# Designing a minibinder against a Herpetosiphon response regulator receiver

The target is a response regulator receiver protein from Herpetosiphon, possibly one domain of a longer chain.

Target sequence: MTTHILVVDDEPSIRELFEDVLGDEGYVVHTVATGHQALAVYQTMPLDLIFIDIMMPEMDGITLCRRITTIPGMTQPPIILMSGGTTVTTIDGPYQAFLAKPFDLTNLLQLIHTLLSSEQS

Starting binder, 64 residues: MSEREMLELELIRLQMAKYLYDYKAMKAIKKHAGDAFTNPETLAIMGIVKDIKDDIQDVEEALA

Here is the predicted structure of the unmutated complex.
């Protein structure tokens, strides 16, 4: 059983962090820099979890989140929004969790474990 | 964007970069076990971590 995680963030060090840490945990990690790239990946393969950075040029993470929900015939995996310094508790949308930057690796791995366990139940 | 807001975003970027390089350092230390502190890979990564920590302190002082 292979878990596929998509990470959408325009910051290269964030993409590398996810690739290194989650790859070492045995996840198959797909990283992209833009919302348009994320839509392309979403439409071509099944995903188990999606991390979306809110603050991206051209297509922000909120817009991407809404675009994903409008694609017919797809089962949406849990979506986690990421943001630096800005609260998203007032933003309605089809996301299951919010991950404030900076986040340490323990918090990241705990969140993933929680969301993947909830999906099974 | 104000100067303070730019510093706050820079601090976040530095903190996330530090987490990445802390992780790389941990892996390098495990990989080189008894020779970790003489190995060029480990020393290079630890130097980057130190540079990031110094930059974080500079930004924190500017925000104070």
């Amino acid at each position: 059983m292979t878990t596929h995680i998509l990470v959408v963030d325009d910051e290269p060090s964030i993409r590398e962090l996810f690739e290194d840490v989650l790859g070492d945990e045995g996840y198959v990690v797909h990283t992209v820099a833009t919302g348009h790239q994320a839509l392309a990946v979403y439409q071509t393969m099944p995903l188990d979890l999606i991390f979306i950075d809110i603050m991206m040029p051209e297509m922000d993470g909120i817009t991407l989140c809404r675009r994903i929900t409008t694609i017919p015939g797809m089962t949406q995996p849990p979506i986690i929004l990421m943001s630096g310094g800005t609260t998203v508790t007032t933003i309605d949308g089809p996301y299951q969790a919010f991950l404030a930057k900076p986040f340490d690796l323990t918090n990241l791995l705990q969140l993933i474990h929680t969301l993947l366990s909830s999906e099974q139940s | 964007m104000s100067e303070r807001e730019m510093l706050e975003l820079e601090l976040i970027r530095l903190q996330m970069a530090k987490y990445l390089y802390d992780y790389k350092a941990m892996k390098a230390i495990k990989k080189h076990a008894g020779d970790a502190f003489t190995n060029p890979e480990t020393l290079a990564i630890m130097g980057i971590v130190k540079d990031i920590k110094d930059d974080i302190q500079d930004v924190e002082e500017a925000l104070a």

The target site combines helical residues S13, I14, E16, L17, D20, V21, D24 and L105 with loop residues E11, G84, K101, P102 and F103, a mix of mostly hydrophobic and acidic groups. The starting binder meets the target through its first helix. Every gain, loss and tie described here, like every structure, is a computational estimate rather than a measurement.

Each step mutates the best design so far. Mutations are always in the binder, and target residues are marked as such.

## Step 1: A17K, F37Y

Neither A17, in the first helix, nor F37, in a loop, keeps steady contact with the target. After A17K and F37Y, the binder is predicted to hold on far more tightly than the starting design does, and both mutations carry forward.

K17 now reaches target S13, while Y37 stays out of contact. A lysine may suit this acidic site, but the new contact hardly explains so large a gain, and neither mutation is tested alone.

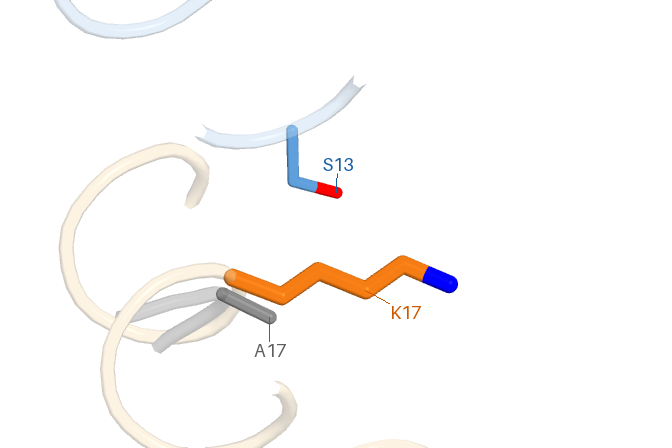
A17K beside target S13, with the old side chain in gray, the new one in orange and the target in blue. In every panel, a dashed line is a polar contact in that particular model; the text goes by what most predictions agree on, which may be fewer bonds.

## Step 2: I12R, K17Q, Y23L

I12 rests against target G84 and K101, and K17 against target S13. Y23 lies against target D20, V21, D24 and L105 and hydrogen-bonds to that D24. Adding these mutations should make binding far weaker, so they are dropped.

The variant cannot be placed reliably on the target. Leucine lacks tyrosine's hydroxyl and arginine puts charge in place of a hydrophobic contact, so either could contribute.

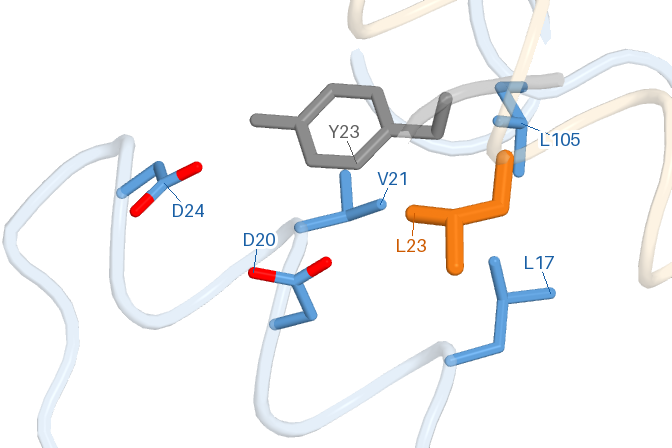
Y23L with target L17, D20, V21, D24 and L105.

## Step 3: I12P, Y23S

I12 touches target G84 and K101, while Y23 supplies ring contacts and the hydrogen bond to target D24. This variant will presumably bind much more weakly than the best design so far, and it is set aside.

No dependable binding arrangement emerges. Proline probably disturbs the helix, and serine is likely too short to stand in for tyrosine despite its hydroxyl.

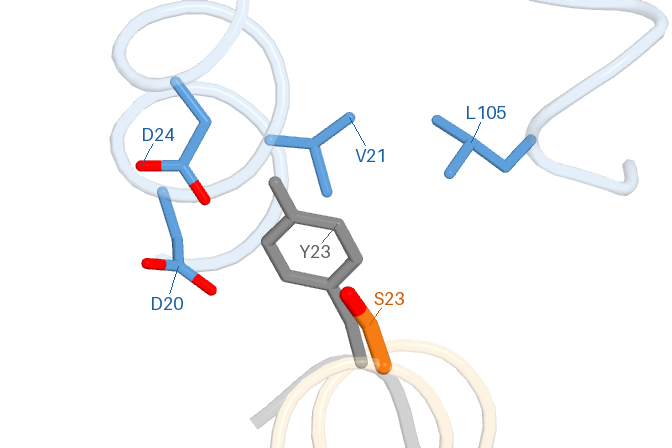
Y23S with target D20, V21, D24 and L105.

## Step 4: L9Y, L20R, K27R

L9 grazes target G84, L20 sits against target S13, E16 and L17, and K27 forms a salt bridge with target D24. Set against the best design so far, the variant has far inferior predicted binding and is discarded.

Its position on the target is uncertain. K27R keeps its charge and L9 is peripheral, so suspicion falls on L20R, which would bring a long, charged side chain up to the target's hydrophobic L17.

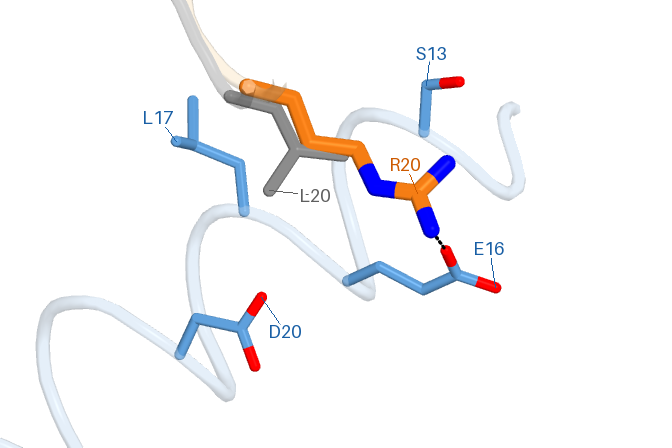
L20R with target S13, E16, L17 and D20.

## Step 5: M16V, Y23D

M16 nestles among target I14, P102 and F103, and Y23 lies beside target D20 and D24. After M16V and Y23D, the binder is expected to hold on far more loosely than the best design so far. Neither is kept.

There is no trustworthy complex to inspect. The target's two aspartates plausibly repel an aspartate at position 23, and valine may lack methionine's reach.

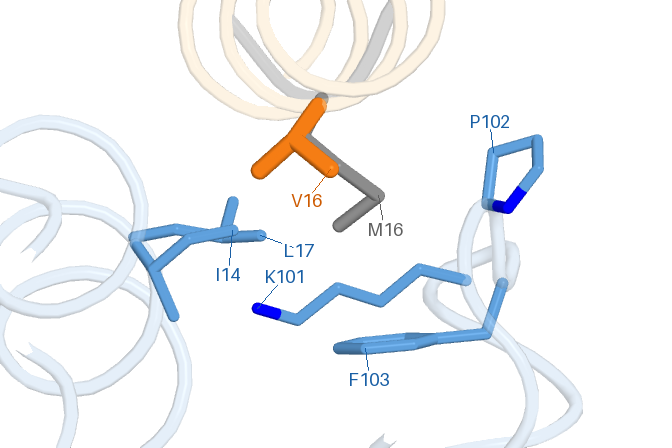
M16V, laid onto the earlier design's pose, with target I14, L17, K101, P102 and F103.

## Step 6: L9H, Y23H

L9 only brushes target G84, whereas Y23 contacts target D20, V21, D24 and L105. Adding the two histidines should make binding weaker, and the best design so far stands.

H9 has no lasting contact. H23 still touches target D20, V21 and L105 and hydrogen-bonds to target D24, though it no longer lies snugly against it. The smaller polar ring seems to be a partial substitute for tyrosine, although L9H may share in the loss.

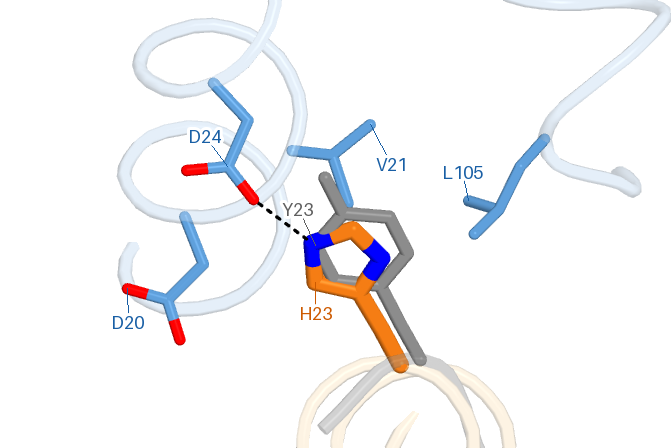
Y23H with target D20, V21, D24 and L105.

## Step 7: M16I, Y19F

M16 contacts target I14, P102 and F103, and Y19 at this stage touches target F103. The variant will presumably bind on par with the best design so far, which stays in place.

I16 keeps methionine's partners and adds target S13. F19 meets target L17, F103, D104 and L105, while binder K17 loses target S13. Both positions appear to accept these hydrophobic replacements, but the wider contacts bring no net gain.

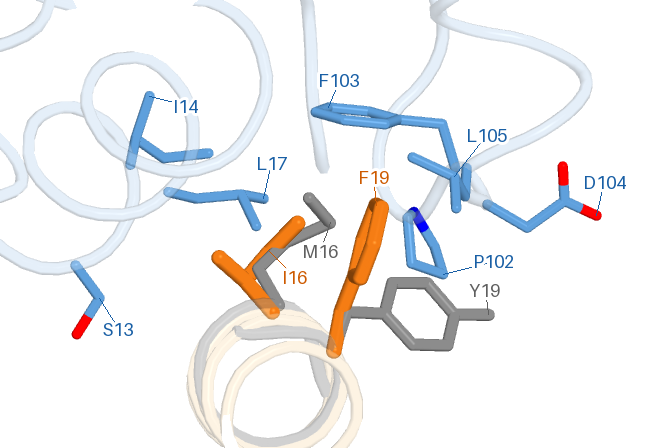
M16I and Y19F with target S13, I14, L17, P102, F103, D104 and L105.

## Step 8: Y19F, L20A, Y23A

Y19 touches target F103, while L20 and Y23 cover the target helix from S13 to D24. Compared with the best design so far, this variant's computed binding is far inferior, and it is dropped.

F19 makes the same contacts as in step 7. A20 loses target E16, and A23 only skims target L17 and V21. Elsewhere, M16 gains target K101, K27 gains a salt bridge to target D20, and K17 loses target S13. Since F19 is tolerated in step 7, the surface and hydrogen bond lost with the alanines are the likelier cause.

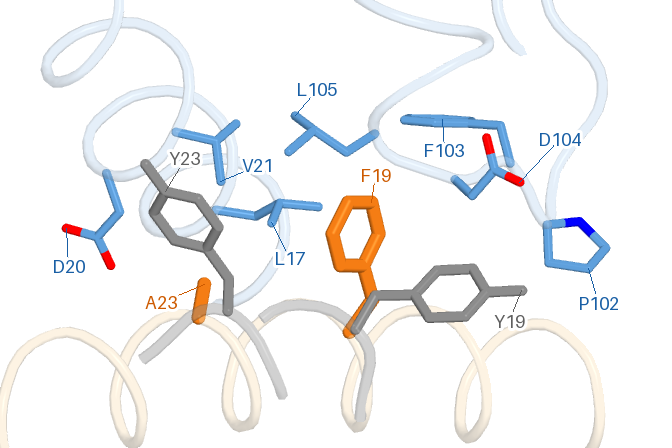
Y19F and Y23A with target L17, D20, V21, F103, D104 and L105.

## Step 9: M16Q, Y19P

M16 sits among target I14, P102 and F103, and Y19 shares the last of these. After M16Q and Y19P, the modelled binder holds on much more loosely than the best design so far, so both are left behind.

The binder shifts. Q16 touches target E11 and I14 and hydrogen-bonds to target K101, while P19 scarcely reaches target L17. I12 loses target G84 and K101, and R13 loses target E11. A mid-helix proline and a polar group in a hydrophobic patch probably combine to unseat the helix.

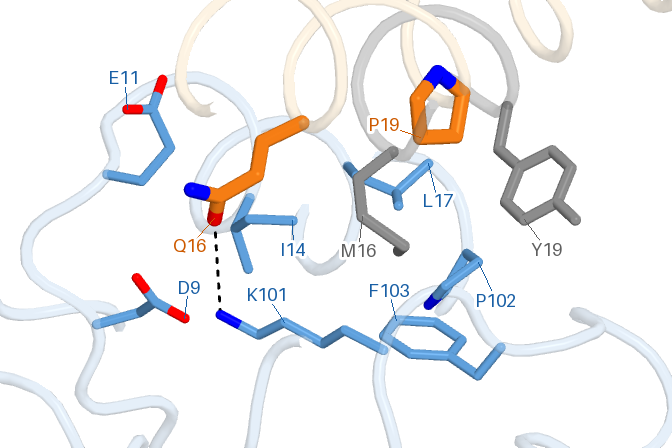
M16Q and Y19P with target E11, I14, L17, K101, P102 and F103.

## Step 10: M1P, K18L, Y19L

M1 and K18 have no steady partner on the target, and Y19 touches target F103. Adding these mutations should make binding tighter, and all three carry forward.

L19 fits against target L17, F103 and L105, and M16 gains target K101. P1 and L18 remain out of contact. Leucine's fit to this hydrophobic cluster is a plausible reason, although the other two mutations could act through the binder's own fold.

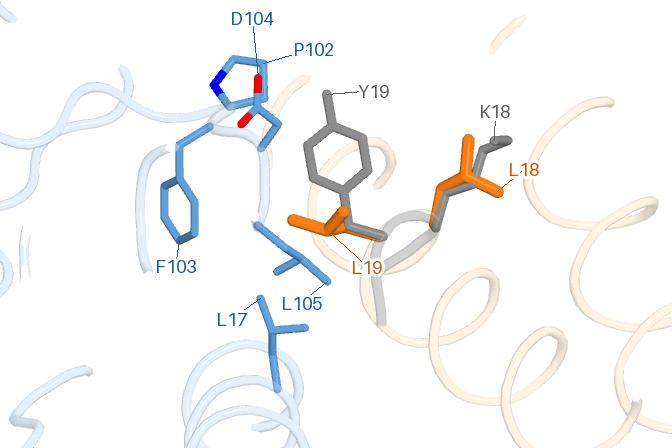
Y19L and K18L with target L17, P102, F103, D104 and L105.

## Step 11: D22N, E61D

Neither D22, in the first helix, nor E61, in the second, steadily touches the target. The variant will presumably bind on par with the best design so far, and it is not adopted.

N22 and D61 also stay off the interface, which probably explains why removing one charge and shortening another side chain matters little.

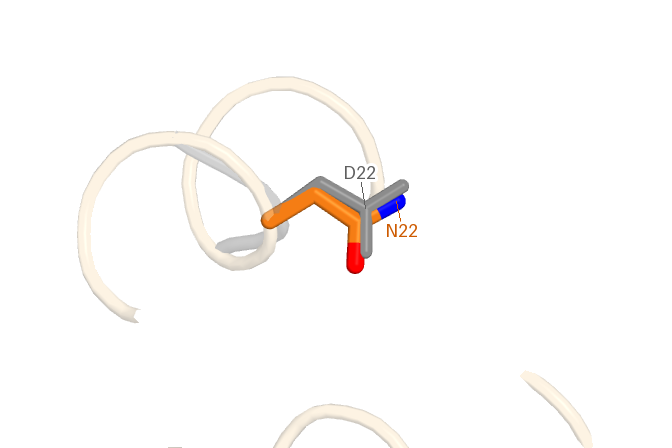
D22N, with no target residue close enough to draw.

## Step 12: D22N, L43V

D22N now comes with L43V in the second helix, and neither original residue has a stable target contact. Set against the best design so far, the variant's predicted binding is indistinguishable, so nothing is carried forward.

N22 and V43 gain no contacts, and the binder seems to tolerate the smaller hydrophobic side chain.

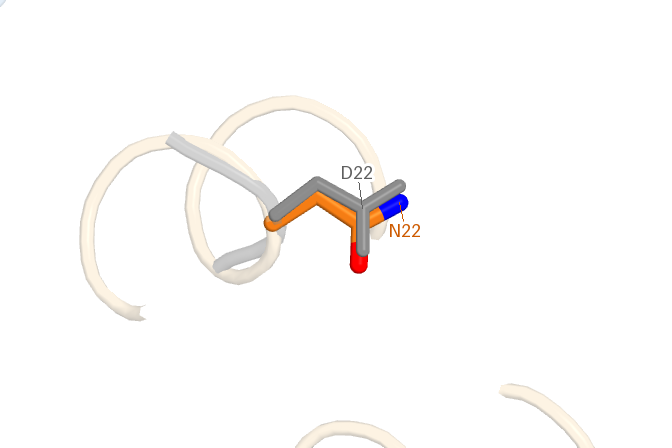
D22N, with no target residue near enough to appear.

## Step 13: M16R, L19F, K24F

M16 contacts target I14, K101, P102 and F103, and L19 contacts target L17, F103 and L105. K24 forms salt bridges with target E16 and D20. After these mutations, the binder is predicted to hold on far more loosely than the best design so far, and they are dropped.

No reliable placement is found. Arginine likely suits neither the hydrophobic patch nor the target's positive K101, and F24 cannot form salt bridges. Step 7 makes F19 a less likely cause.

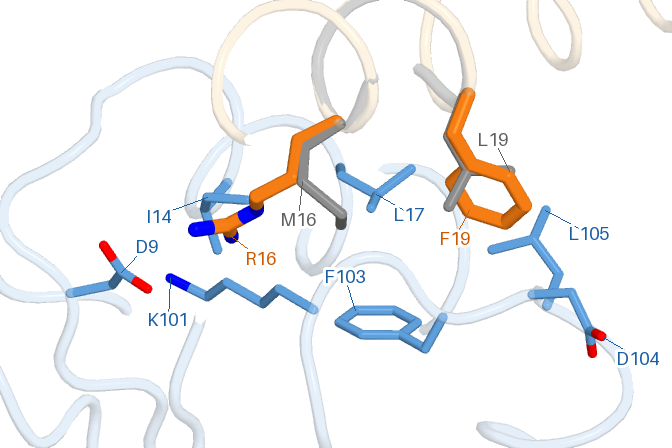
L19F and M16R, laid onto the earlier design's pose, with target I14, L17, K101, F103 and L105.

## Step 14: R13Q, L20D, Y23W

R13 lies against target E11, L20 against target S13, E16 and L17, and Y23 hydrogen-bonds to target D24. Adding these mutations should make binding much weaker, so none is kept.

How the variant would sit is unclear. Removing a positive charge and adding a negative one probably works against this acidic surface, and tryptophan may be too bulky to reproduce tyrosine's fit.

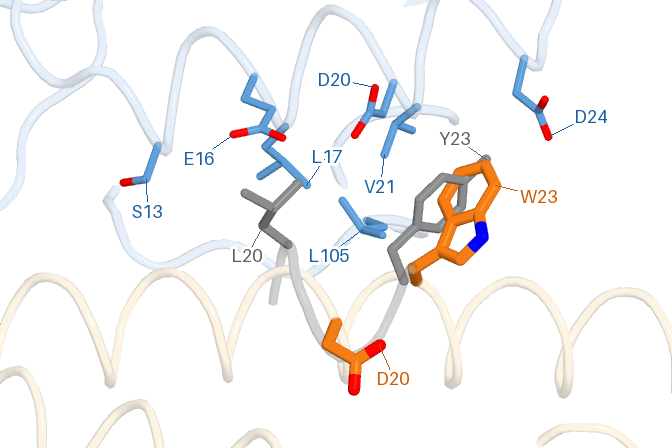
Y23W and L20D with target S13, E16, L17, D20, V21, D24 and L105.

## Step 15: L9A, K53E

L9 by now has no steady target contact, nor does K53 in the second helix. The variant will presumably bind about as well as the best design so far, which is retained.

A9 and E53 make no contacts either. Even a charge reversal appears to be tolerated at this position away from the interface.

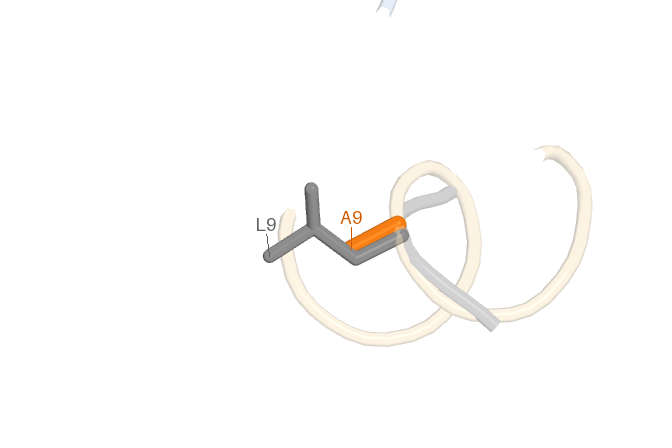
L9A, with no target residue close enough to draw.

## Step 16: R13G, L19K, L20M

R13 touches target E11, L19 meets target L17, F103 and L105, and L20 meets target S13, E16 and L17. Against the best design so far, the variant's computed binding is far inferior, and it is discarded.

G13 loses contact, and M20 loses target S13. K19 lies along target P102, F103 and D104, forming a salt bridge with the last. The lost contacts and glycine's tendency to loosen a helix may outweigh that new pairing.

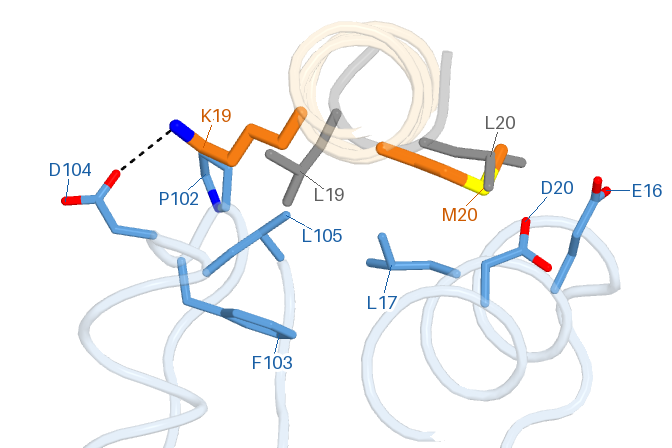
L20M and L19K with target E16, L17, D20, P102, F103, D104 and L105.

## Step 17: L19K, A25L, T42V

L19 rests on target L17, F103 and L105, while A25 and T42 have no steady target partner. After these mutations, the binder is expected to hold on about as tightly as the best design so far, which remains unchanged.

K19 touches target F103 and forms a salt bridge with target D104, perhaps offsetting the hydrophobic contacts it loses. L25 and V42 stay out of contact. This suggests that the loss in step 16 stems mainly from R13G, L20M or both.

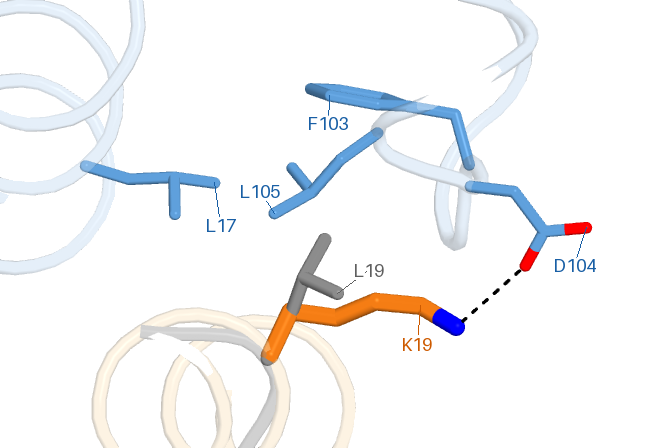
L19K with target L17, F103, D104 and L105.

## Step 18: M16R, K17L, Y23D

M16 contacts target I14, K101, P102 and F103, K17 now just grazes target S13, and Y23 hydrogen-bonds to target D24. Adding these mutations should make binding far weaker, and they are not kept.

The variant has no convincing bound arrangement. As in steps 5 and 13, the likely problems are aspartate facing the target's acids and arginine facing its hydrophobic patch.

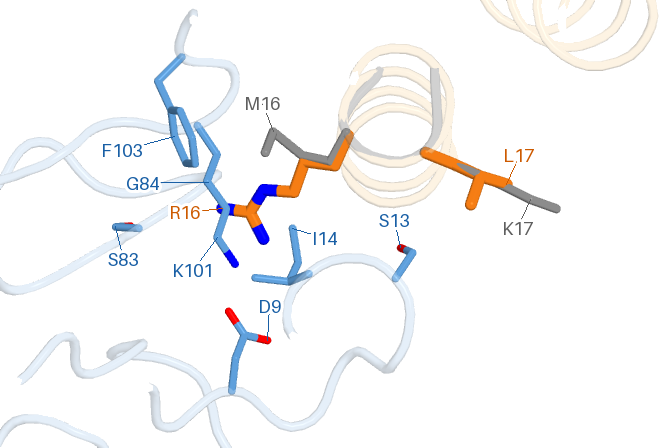
M16R and K17L, laid onto the earlier design's pose, with target S13, I14, G84, K101 and F103.

## The resulting design

The best design overall is the one from step 10: PSEREMLELELIRLQMKLLLYDYKAMKAIKKHAGDAYTNPETLAIMGIVKDIKDDIQDVEEALA

It carries M1P, A17K, K18L, Y19L and F37Y. It is predicted to bind far better than the starting design, with a confidently modelled interface.

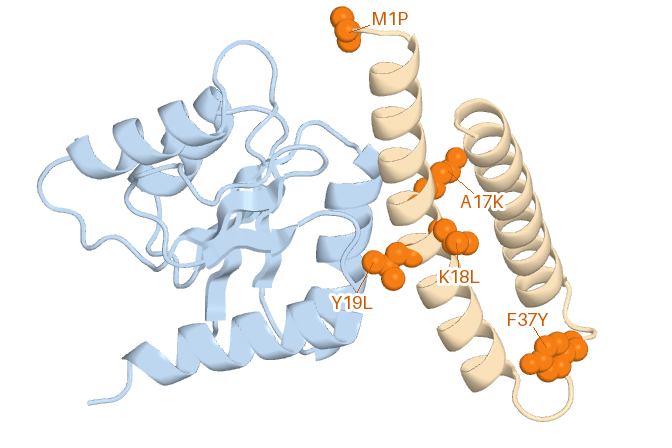
The final complex, with the target in pale blue, the binder in pale orange and side chains that differ from the start as orange spheres.

## What this target wants from a binder

The predictions favor a helix whose positions 16, 19, 20 and 23 form the center of the interface. Because mutations always come in groups here, individual preferences are inferences.

Position 16 favors methionine or isoleucine against target I14, P102 and F103. Position 20 favors leucine against target S13, E16 and L17. Position 23 favors tyrosine, which contacts target D20, V21 and L105 and hydrogen-bonds to target D24. Every variant replacing L20 or Y23 has weaker predicted binding, with the H23 variant losing least. Position 19 is more permissive: the best design has leucine against target L17, F103 and L105, but tyrosine, phenylalanine and a lysine paired with target D104 all appear workable.

Around this center, the favored design keeps I12 on target G84 and K101, and Q15 on target P102. Positive side chains face the acids: R13 at target E11, K24 at target E16 and D20, and K27 at target D24.

The predictions argue against proline or glycine within the binding helix, polar or charged residues at position 16, charged residues at 20, aspartate at 23, and small side chains at 20 and 23.